# Predicted effects of mutations in a minibinder against a DUF1476 domain-containing protein

The target was a DUF1476 domain-containing protein from Alphaproteobacteria.

Target sequence: MTSFDRREEAFEAKFAHDEENAFKVRAHALRMLGLWAADKLGETGKAAEDYARSLIDADIGGTPEAAFNKLVLDLSGCGVDAKQIREKRDALFATAQRAPD

Starting binder sequence: SESREELIRRVLRLVRRYRGRVAKRLGEVTPETVLRAFERIARHFDEEVLRELLELAERGSDEEVVEVLYRLVIYFQRYRGDPEAFRRALRQ

Co-folded model of the target and the binder:
Amino acid sequence: MTSFDRREEAFEAKFAHDEENAFKVRAHALRMLGLWAADKLGETGKAAEDYARSLIDADIGGTPEAAFNKLVLDLSGCGVDAKQIREKRDALFATAQRAPD
Amino acid sequence: SESREELIRRVLRLVRRYRGRVAKRLGEVTPETVLRAFERIARHFDEEVLRELLELAERGSDEEVVEVLYRLVIYFQRYRGDPEAFRRALRQ
């Protein structure tokens, strides 16, 4: 293995690790956001957990906006608008980045 | 030659076989979520990527296949349709 090959492998390994961590941070943040939204919907226990999972399900493999659009639709009757959803999302994502898992 | 849609169907059958192990590797998701995710993600694969994945499944270990499928989800999640991300996942 040449020094050029070693350098490329080091960048690829770091990139893969960073992407794995970013995925876990995002999934954790989405779980918290889903639980917050479930509370607004009046759901508790298993129903709240199922809702949070459904938010993650919508995100994975979907468009970047899929989870957000789902929240806007689901919370439309709860007095929670898109601005409030965006603000909560941003706060929870910031928190997840500082204290992963 | 085999159409792109036929290649996608073969890839999805491969994903169905491994979805449980991929879900375990990802965490936070179910095997059904993995399958649904790939139904979306495979739309972004060109024929070359599809054939490379199927070739890996024929020659590689179960662990190698699971790792590539796992990385495809992660890279798509991060880069949302960037073709280079999919090729990067196949190289690792």

All structures and binding effects reported here are computed predictions; none were measured.

## Helix 2 against target residues D57 to G61

Step 1 tested R40V + R80Q on the starting design, the first reference. Binder R40, in helix 2, hydrogen-bonded to the backbone of target D57 and I60 and packed against G61. Binder R80, in the loop after helix 4, formed a salt bridge with D59, hydrogen-bonded to the backbone of D59, G62 and T63, and packed on P64, with target R26 close by. Modeling suggested that, upon R40V + R80Q, the binder lost affinity for the target, so the reference was kept. V40 made only marginal contact with G61. Q80 kept its backbone hydrogen bonds but, being uncharged, could not keep the salt bridge. The two losses cannot be weighed separately.

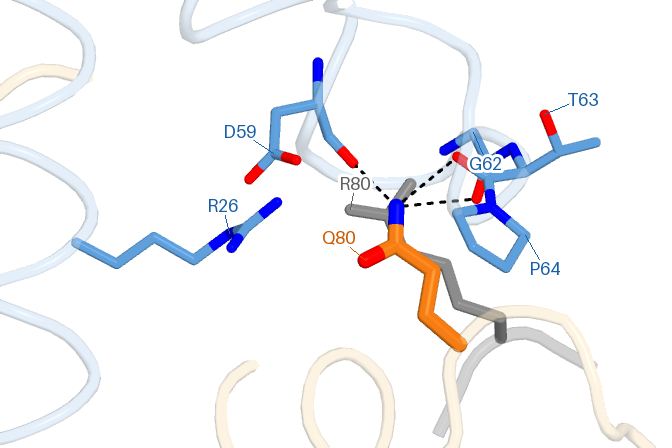
Close-up of R80Q, with the old side chain in gray, the new one in orange and target residues R26, D59, G62, T63 and P64 in blue. Each close-up shows one of several predicted models, with close polar atoms joined by dashes; some don't hold up in repeat predictions, and the text doesn't count them.

Step 2 paired R40L with Q92K, at the binder's C-terminal end. R40 had the contacts described above; Q92 had no steady contact with the target. There is reason to expect that R40L + Q92K makes binding to the target weaker, and the reference did not change. In the model, L40 still packed on G61 and K92 gained packing against target R7. Leucine's side chain cannot hydrogen-bond, which may explain the loss, although this pair alone could not show which mutation mattered.

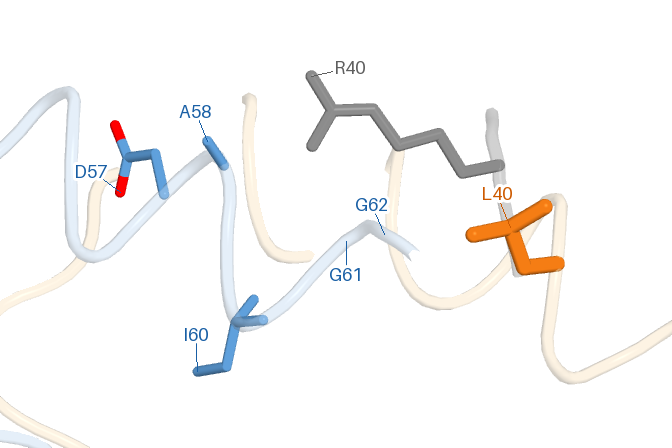
Close-up of R40L, with target residues D57, A58, I60, G61 and G62.

Step 3 combined R40V with F76T. Binder F76, in helix 4, packed on target G61, as R40 also did. R40V + F76T: predicted to be a worse binder, and not carried forward. V40 packed on G61, while T76 had only slight contact with I60. The pose moved, and I41 lost its packing on G61, Y75 its packing on F15, and R80 its hydrogen bond to the backbone of G62. Both replacements were smaller than the originals, which probably thinned the contact here.

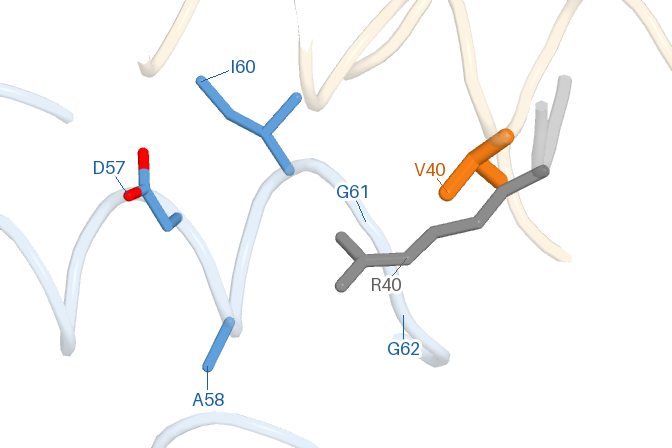
Close-up of R40V, with target residues D57, A58, I60, G61 and G62.

Step 4 tested T33Y + R80Q. Binder T33, in helix 2, hydrogen-bonded to target D57 and packed on D57 and I60; R80 still had its salt bridge with D59 and its backbone hydrogen bonds. If T33Y + R80Q is engineered into this binder, the target is predicted to find it a looser partner, so the reference stood. Y33 packed on F23, I56 and I60 but no longer hydrogen-bonded to D57, and Q80 kept only a hydrogen bond to the backbone of D59. The pose shifted, possibly to fit the larger tyrosine. The new packing evidently did not make up for what was lost.

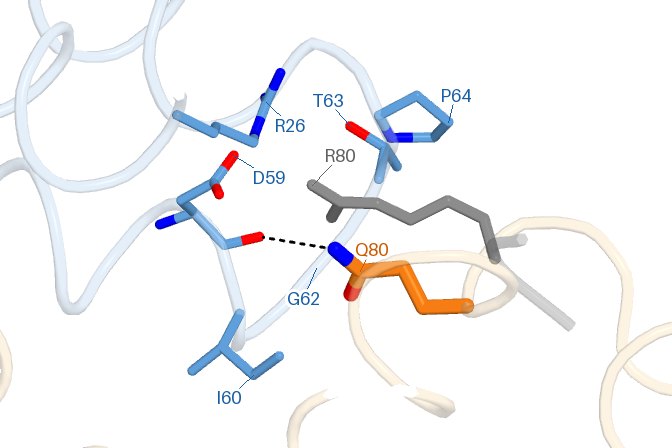
Close-up of R80Q, with target residues R26, D59, I60, G62, T63 and P64.

Step 5 was the single mutation A37P. Binder A37 sat in the middle of helix 2 and packed on target I60. As far as binding the target goes, A37P is predicted to be strongly detrimental, and it was dropped. The model gave no dependable placement for this variant, so its contacts cannot be read. Proline generally disrupts the interior of a helix, and that is the likely reason.

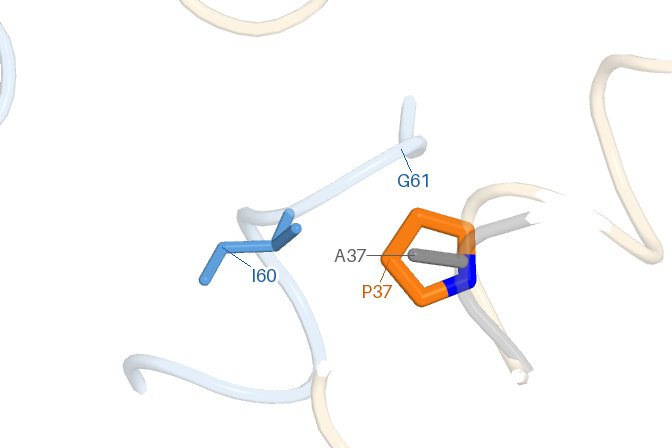
Close-up of A37P, the variant laid onto the earlier design's pose, with target residues I60 and G61.

## Helix 4 and the loop that follows it

Step 6 was I74Y. Binder I74, in helix 4, packed on target E19, E20 and F23. Modeling suggested that, upon I74Y, the binder lost affinity for the target, and the reference was retained. Y74 packed on the same residues, but Y70 lost its packing on E20, and binder E67 came close to target E12, a pairing of like charges. The larger aromatic ring may have crowded its surroundings.

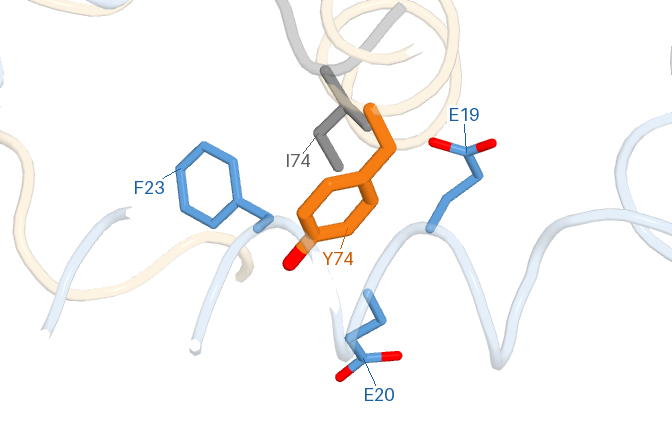
Close-up of I74Y, with target residues E19, E20 and F23.

Step 7 combined R71E with R80N. Binder R71, in helix 4, had only faint contact with target A16, whereas R80 held its salt bridge and backbone hydrogen bonds near D59. There is reason to expect that R71E + R80N makes binding to the target weaker; the reference remained in place. E71 packed on F11 but lay near E12, another negative charge. N80 kept only its packing on P64. New packing by R36 on D57, and by E52 and L53 on F4, did not offset the change. Loss of the charge pairing at R80 is a plausible contributor, though not an isolated one.

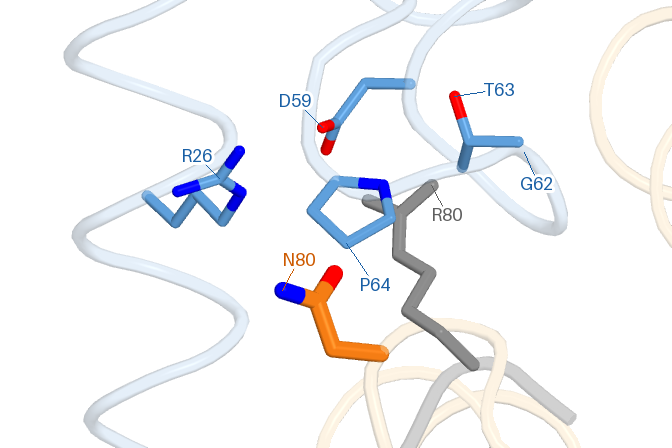
Close-up of R80N, with target residues R26, D59, G62, T63 and P64.

Step 8 tested R78M + R80L. Binder R78, in helix 4, packed on target E19 and formed a salt bridge with it; R80 did the same kind of work at D59. R78M + R80L: predicted to be a worse binder, and set aside. M78 packed on A22 and L80 on P64, while I41 lost its packing on G61. Both salt bridges were gone, as expected when two charged side chains become nonpolar, and this may underlie the result.

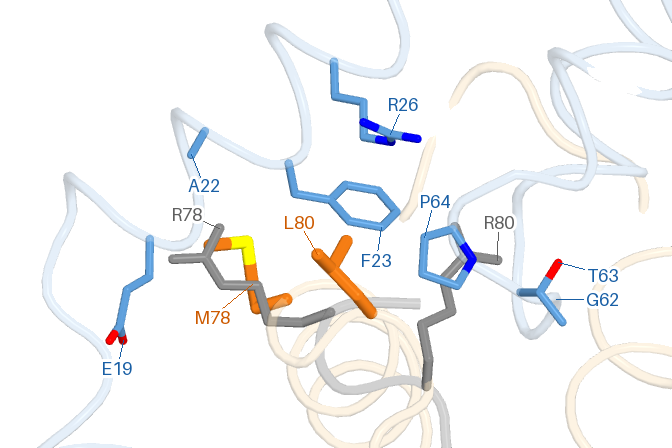
Close-up of R78M and R80L, with target residues E19, A22, F23, R26, G62, T63 and P64.

Step 9 returned to position 74 with I74K, replacing the isoleucine that packed on E19, E20 and F23. If I74K is engineered into this binder, the target is predicted to find it a much looser partner, and the reference was unchanged. No reliable placement emerged, so there are no contacts to compare. Lysine could in principle have paired with the nearby glutamates, but a charged side chain is probably a poor substitute for a nonpolar one beside F23.

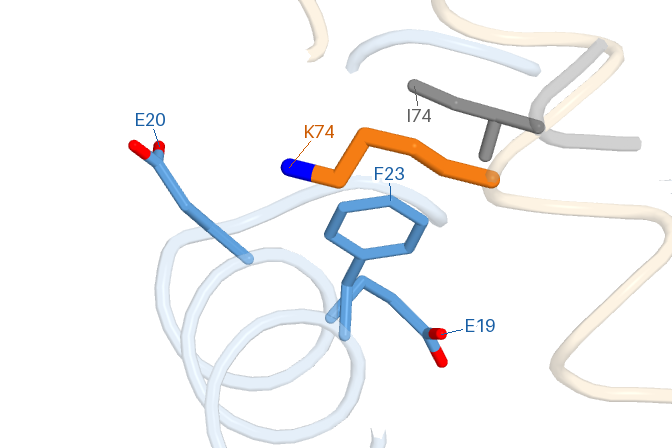
Close-up of I74K, with target residues E19, E20 and F23.

## Helix 2 again, one mutation at a time

Step 10 was R40L alone, again replacing the arginine that hydrogen-bonded to the backbone of D57 and I60. As far as binding the target goes, R40L is predicted to be detrimental, so R40 stayed. L40 kept the packing on G61 but not the hydrogen bonds, whose loss is the likely cause. This result also shows that Q92K is not needed to explain the weaker binding predicted in step 2.

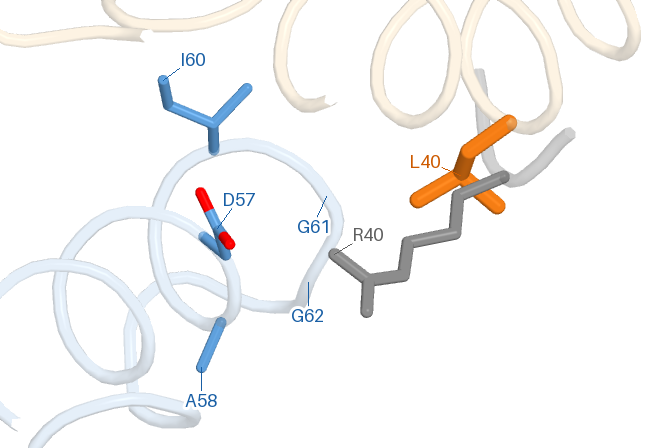
Close-up of R40L, with target residues D57, A58, I60, G61 and G62.

Step 11 was A37M, at the alanine that packed on I60. Modeling suggested that, upon A37M, the binder lost affinity for the target, and the reference kept its alanine. The variant had no trustworthy placement. Methionine is compatible with a helix but much larger than alanine, so lack of room is a reasonable inference.

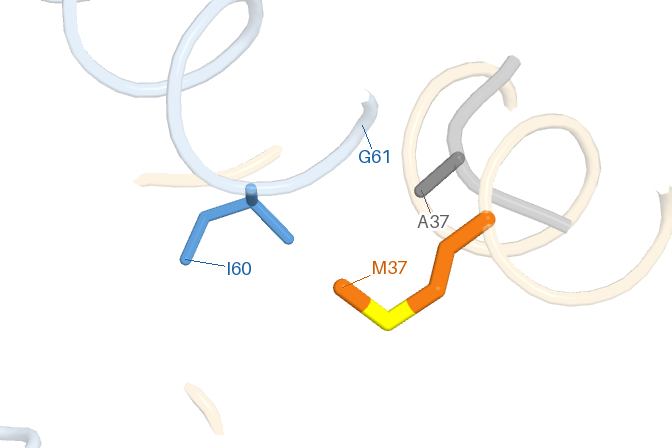
Close-up of A37M, with target residues I60 and G61.

## Helix 3 and the start of the target chain

Step 12 was L56V. Binder L56, in helix 3, had no steady contact with the target. There is reason to expect that L56V makes binding to the target stronger, and the variant became the new reference. V56 packed on target F4. Elsewhere, E52 formed a salt bridge with R7, L72 packed on F11, and the backbone of L90 hydrogen-bonded to R7. Q77 lost its hydrogen bond to D59, and R80 its hydrogen bond to the backbone of G62. The added contacts near the start of the target chain may account for the gain.

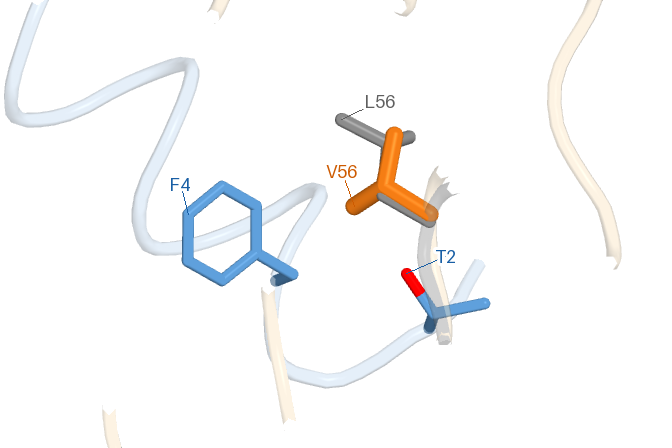
Close-up of L56V, the old binder laid onto the new pose, with target residues T2 and F4.

## Helix 4 in the new reference

Step 13 was I74V. In this reference, I74 packed on target F23. I74V: predicted to be a worse binder, and not adopted. V74 packed on E19 and F23, and Q77 regained a hydrogen bond to D59, but L72 lost its packing on F11. These contacts do not clearly explain the result; valine's smaller size may matter.

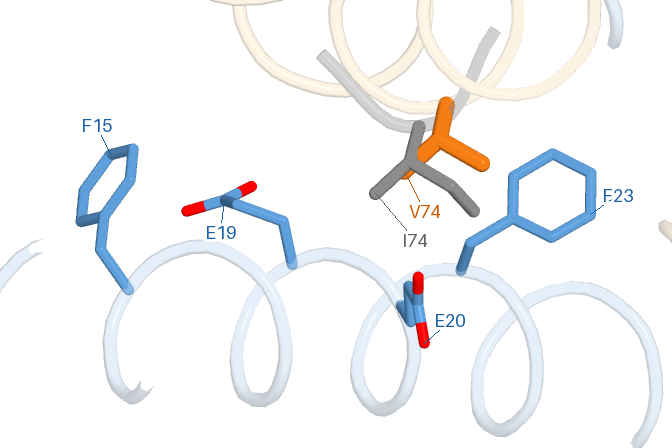
Close-up of I74V, with target residues F15, E19, E20 and F23.

Step 14 combined V73D with F76Y. Both binder residues lay in helix 4, V73 packing on target F23 and F76 on G61. If V73D + F76Y is engineered into this binder, the target is predicted to find it a much looser partner; the reference held. The model reached no dependable placement. A negative charge in place of a nonpolar side chain facing F23 is a likely problem, but F76Y was not tested separately.

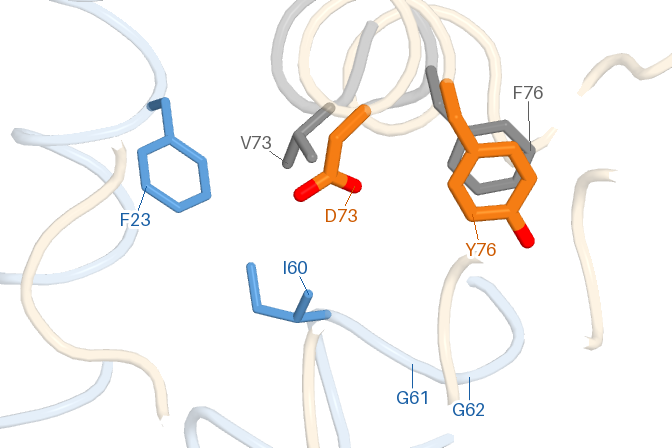
Close-up of V73D and F76Y, with target residues F23, I60, G61 and G62.

## Helices 3 and 4 together

Step 15 tested E52D + Y70F. Binder E52, in helix 3, packed on target F4 and formed a salt bridge with R7; Y70, in helix 4, hydrogen-bonded to E20 and packed on it. As far as binding the target goes, E52D + Y70F is predicted to be roughly neutral, and the reference was left as it was. D52 lost its contacts, and F70, lacking a hydroxyl, kept only the packing. The pose shifted: V56, R71 and L72 lost packing on F4, F15 and F11, while R25 gained a salt bridge with E20 and Q77 gained hydrogen bonds to D59. These gains may have balanced the losses.

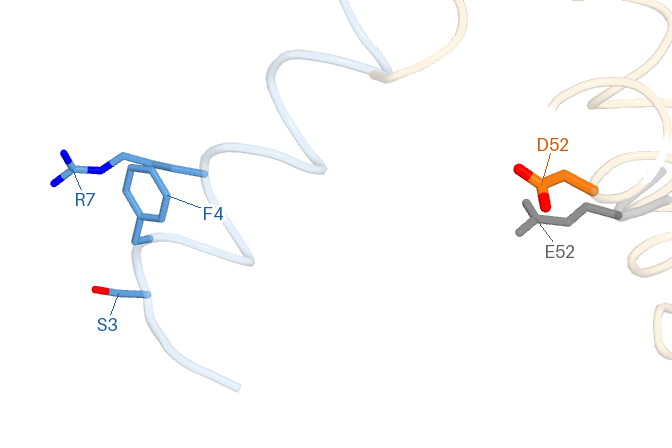
Close-up of E52D, with target residues S3, F4 and R7.

Step 16 tested G60A + R78Y. Binder G60, in the loop before helix 4, had no steady target contact; R78 packed on target E19 and formed a salt bridge with it. Modeling suggested that, upon G60A + R78Y, the binder gained affinity for the target, and both mutations entered the reference. A60 still touched nothing steadily, while Y78 packed on E19 and A22. In the shifted pose, R25 gained a salt bridge with E20, the backbone of T30 a hydrogen bond to D57, and R40 one to the backbone of G62. E52 lost its salt bridge with R7, T30 its packing on R53, and R40 its packing on G61. Tyrosine's broader packing may have helped, but the two mutations were not separated.

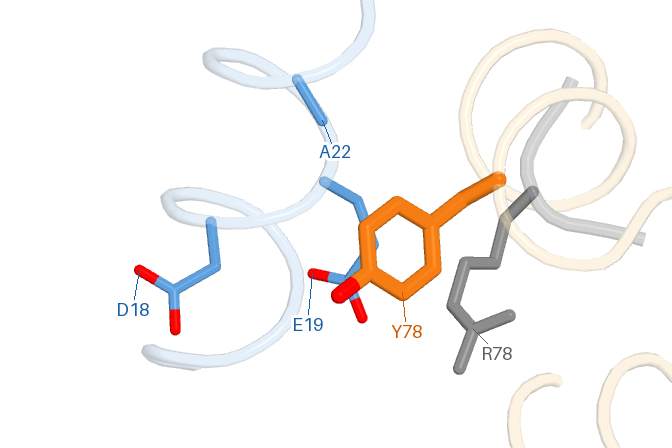
Close-up of R78Y, with target residues D18, E19 and A22.

Step 17 paired E64R with I74V. Binder E64, in helix 4, had no steady target contact, and I74 packed on target E19 and F23. There is reason to expect that E64R + I74V makes binding to the target neither stronger nor weaker, at least not appreciably, and the reference was not replaced. R64 formed salt bridges with D5 and E8, and V74 packed on F15, E19 and F23. E52 gained a hydrogen bond to S3, while Q77 lost one to the backbone of I60. The new charge pairs may have offset a cost from valine.

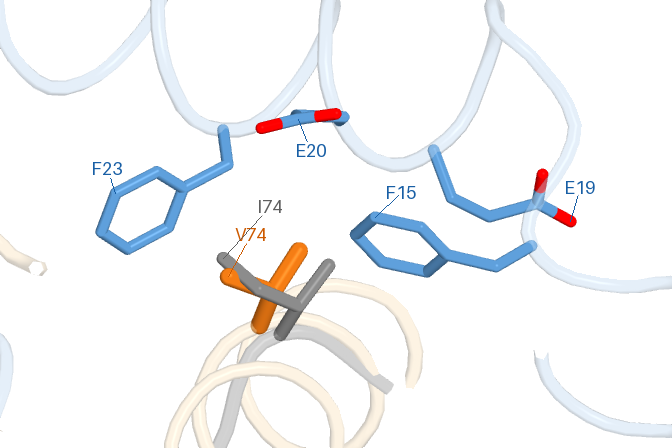
Close-up of I74V, with target residues F15, E19, E20 and F23.

Step 18 tested R36Q + Y75M. Binder R36, in helix 2, packed on target G61, and Y75, in helix 4, packed on E19. R36Q + Y75M: predicted to be a better binder, and adopted as the reference. Q36 and M75 packed on the same residues as their predecessors. R80 gained packing on R26 but lost its hydrogen bond to the backbone of D59. The contacts do not explain the improvement.

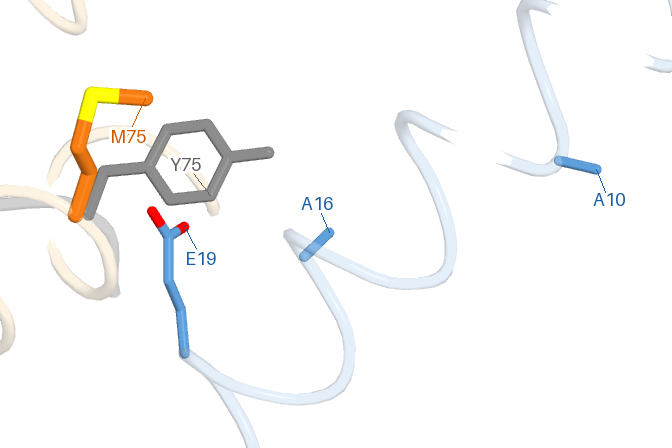
Close-up of Y75M, with target residues A10, A16 and E19.

## The final design

The last reference was the best design overall, carrying L56V, G60A, R78Y, R36Q and Y75M. It was predicted to bind far better than the starting design.

Final binder sequence: SESREELIRRVLRLVRRYRGRVAKRLGEVTPETVLQAFERIARHFDEEVLRELLEVAERASDEEVVEVLYRLVIMFQYYRGDPEAFRRALRQ

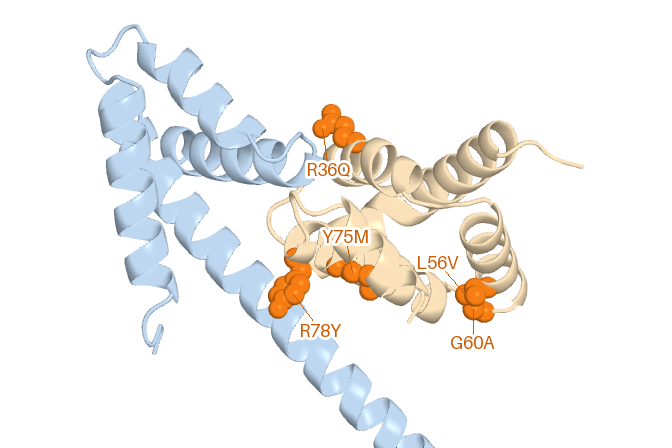
The whole final complex, with the target in pale blue, the binder in pale orange and the side chains that differ from the start as orange spheres.

## What this target wants from a binder

The predictions favor a binder whose helices 2 and 4 carry the interface. In helix 2, position 40 calls for a long side chain that can hydrogen-bond to the target backbone around D57 to G62: arginine was favored over leucine alone, and valine fared worse in both pairs. Position 37, against I60, favors small alanine; methionine was worse and proline far worse. Threonine at 33 suits D57 and I60, though tyrosine was tried only alongside R80Q.

In helix 4, position 74 favors a nonpolar side chain of isoleucine's size against F23 and E19. Tyrosine and valine alone were worse, lysine far worse, and valine broke even only alongside E64R. A negative charge at 73 is best avoided, with the caveat that V73D came with F76Y. Tyrosine at 78 and methionine at 75 look promising against E19, but each arrived with a partner mutation. Arginine at 80 is worth keeping near D59: glutamine, asparagine and leucine all appeared in weaker designs, though never alone.

Valine at 56 was favored on its own, yet its contact with F4 is absent from the final interface, so the reason for its benefit remains uncertain.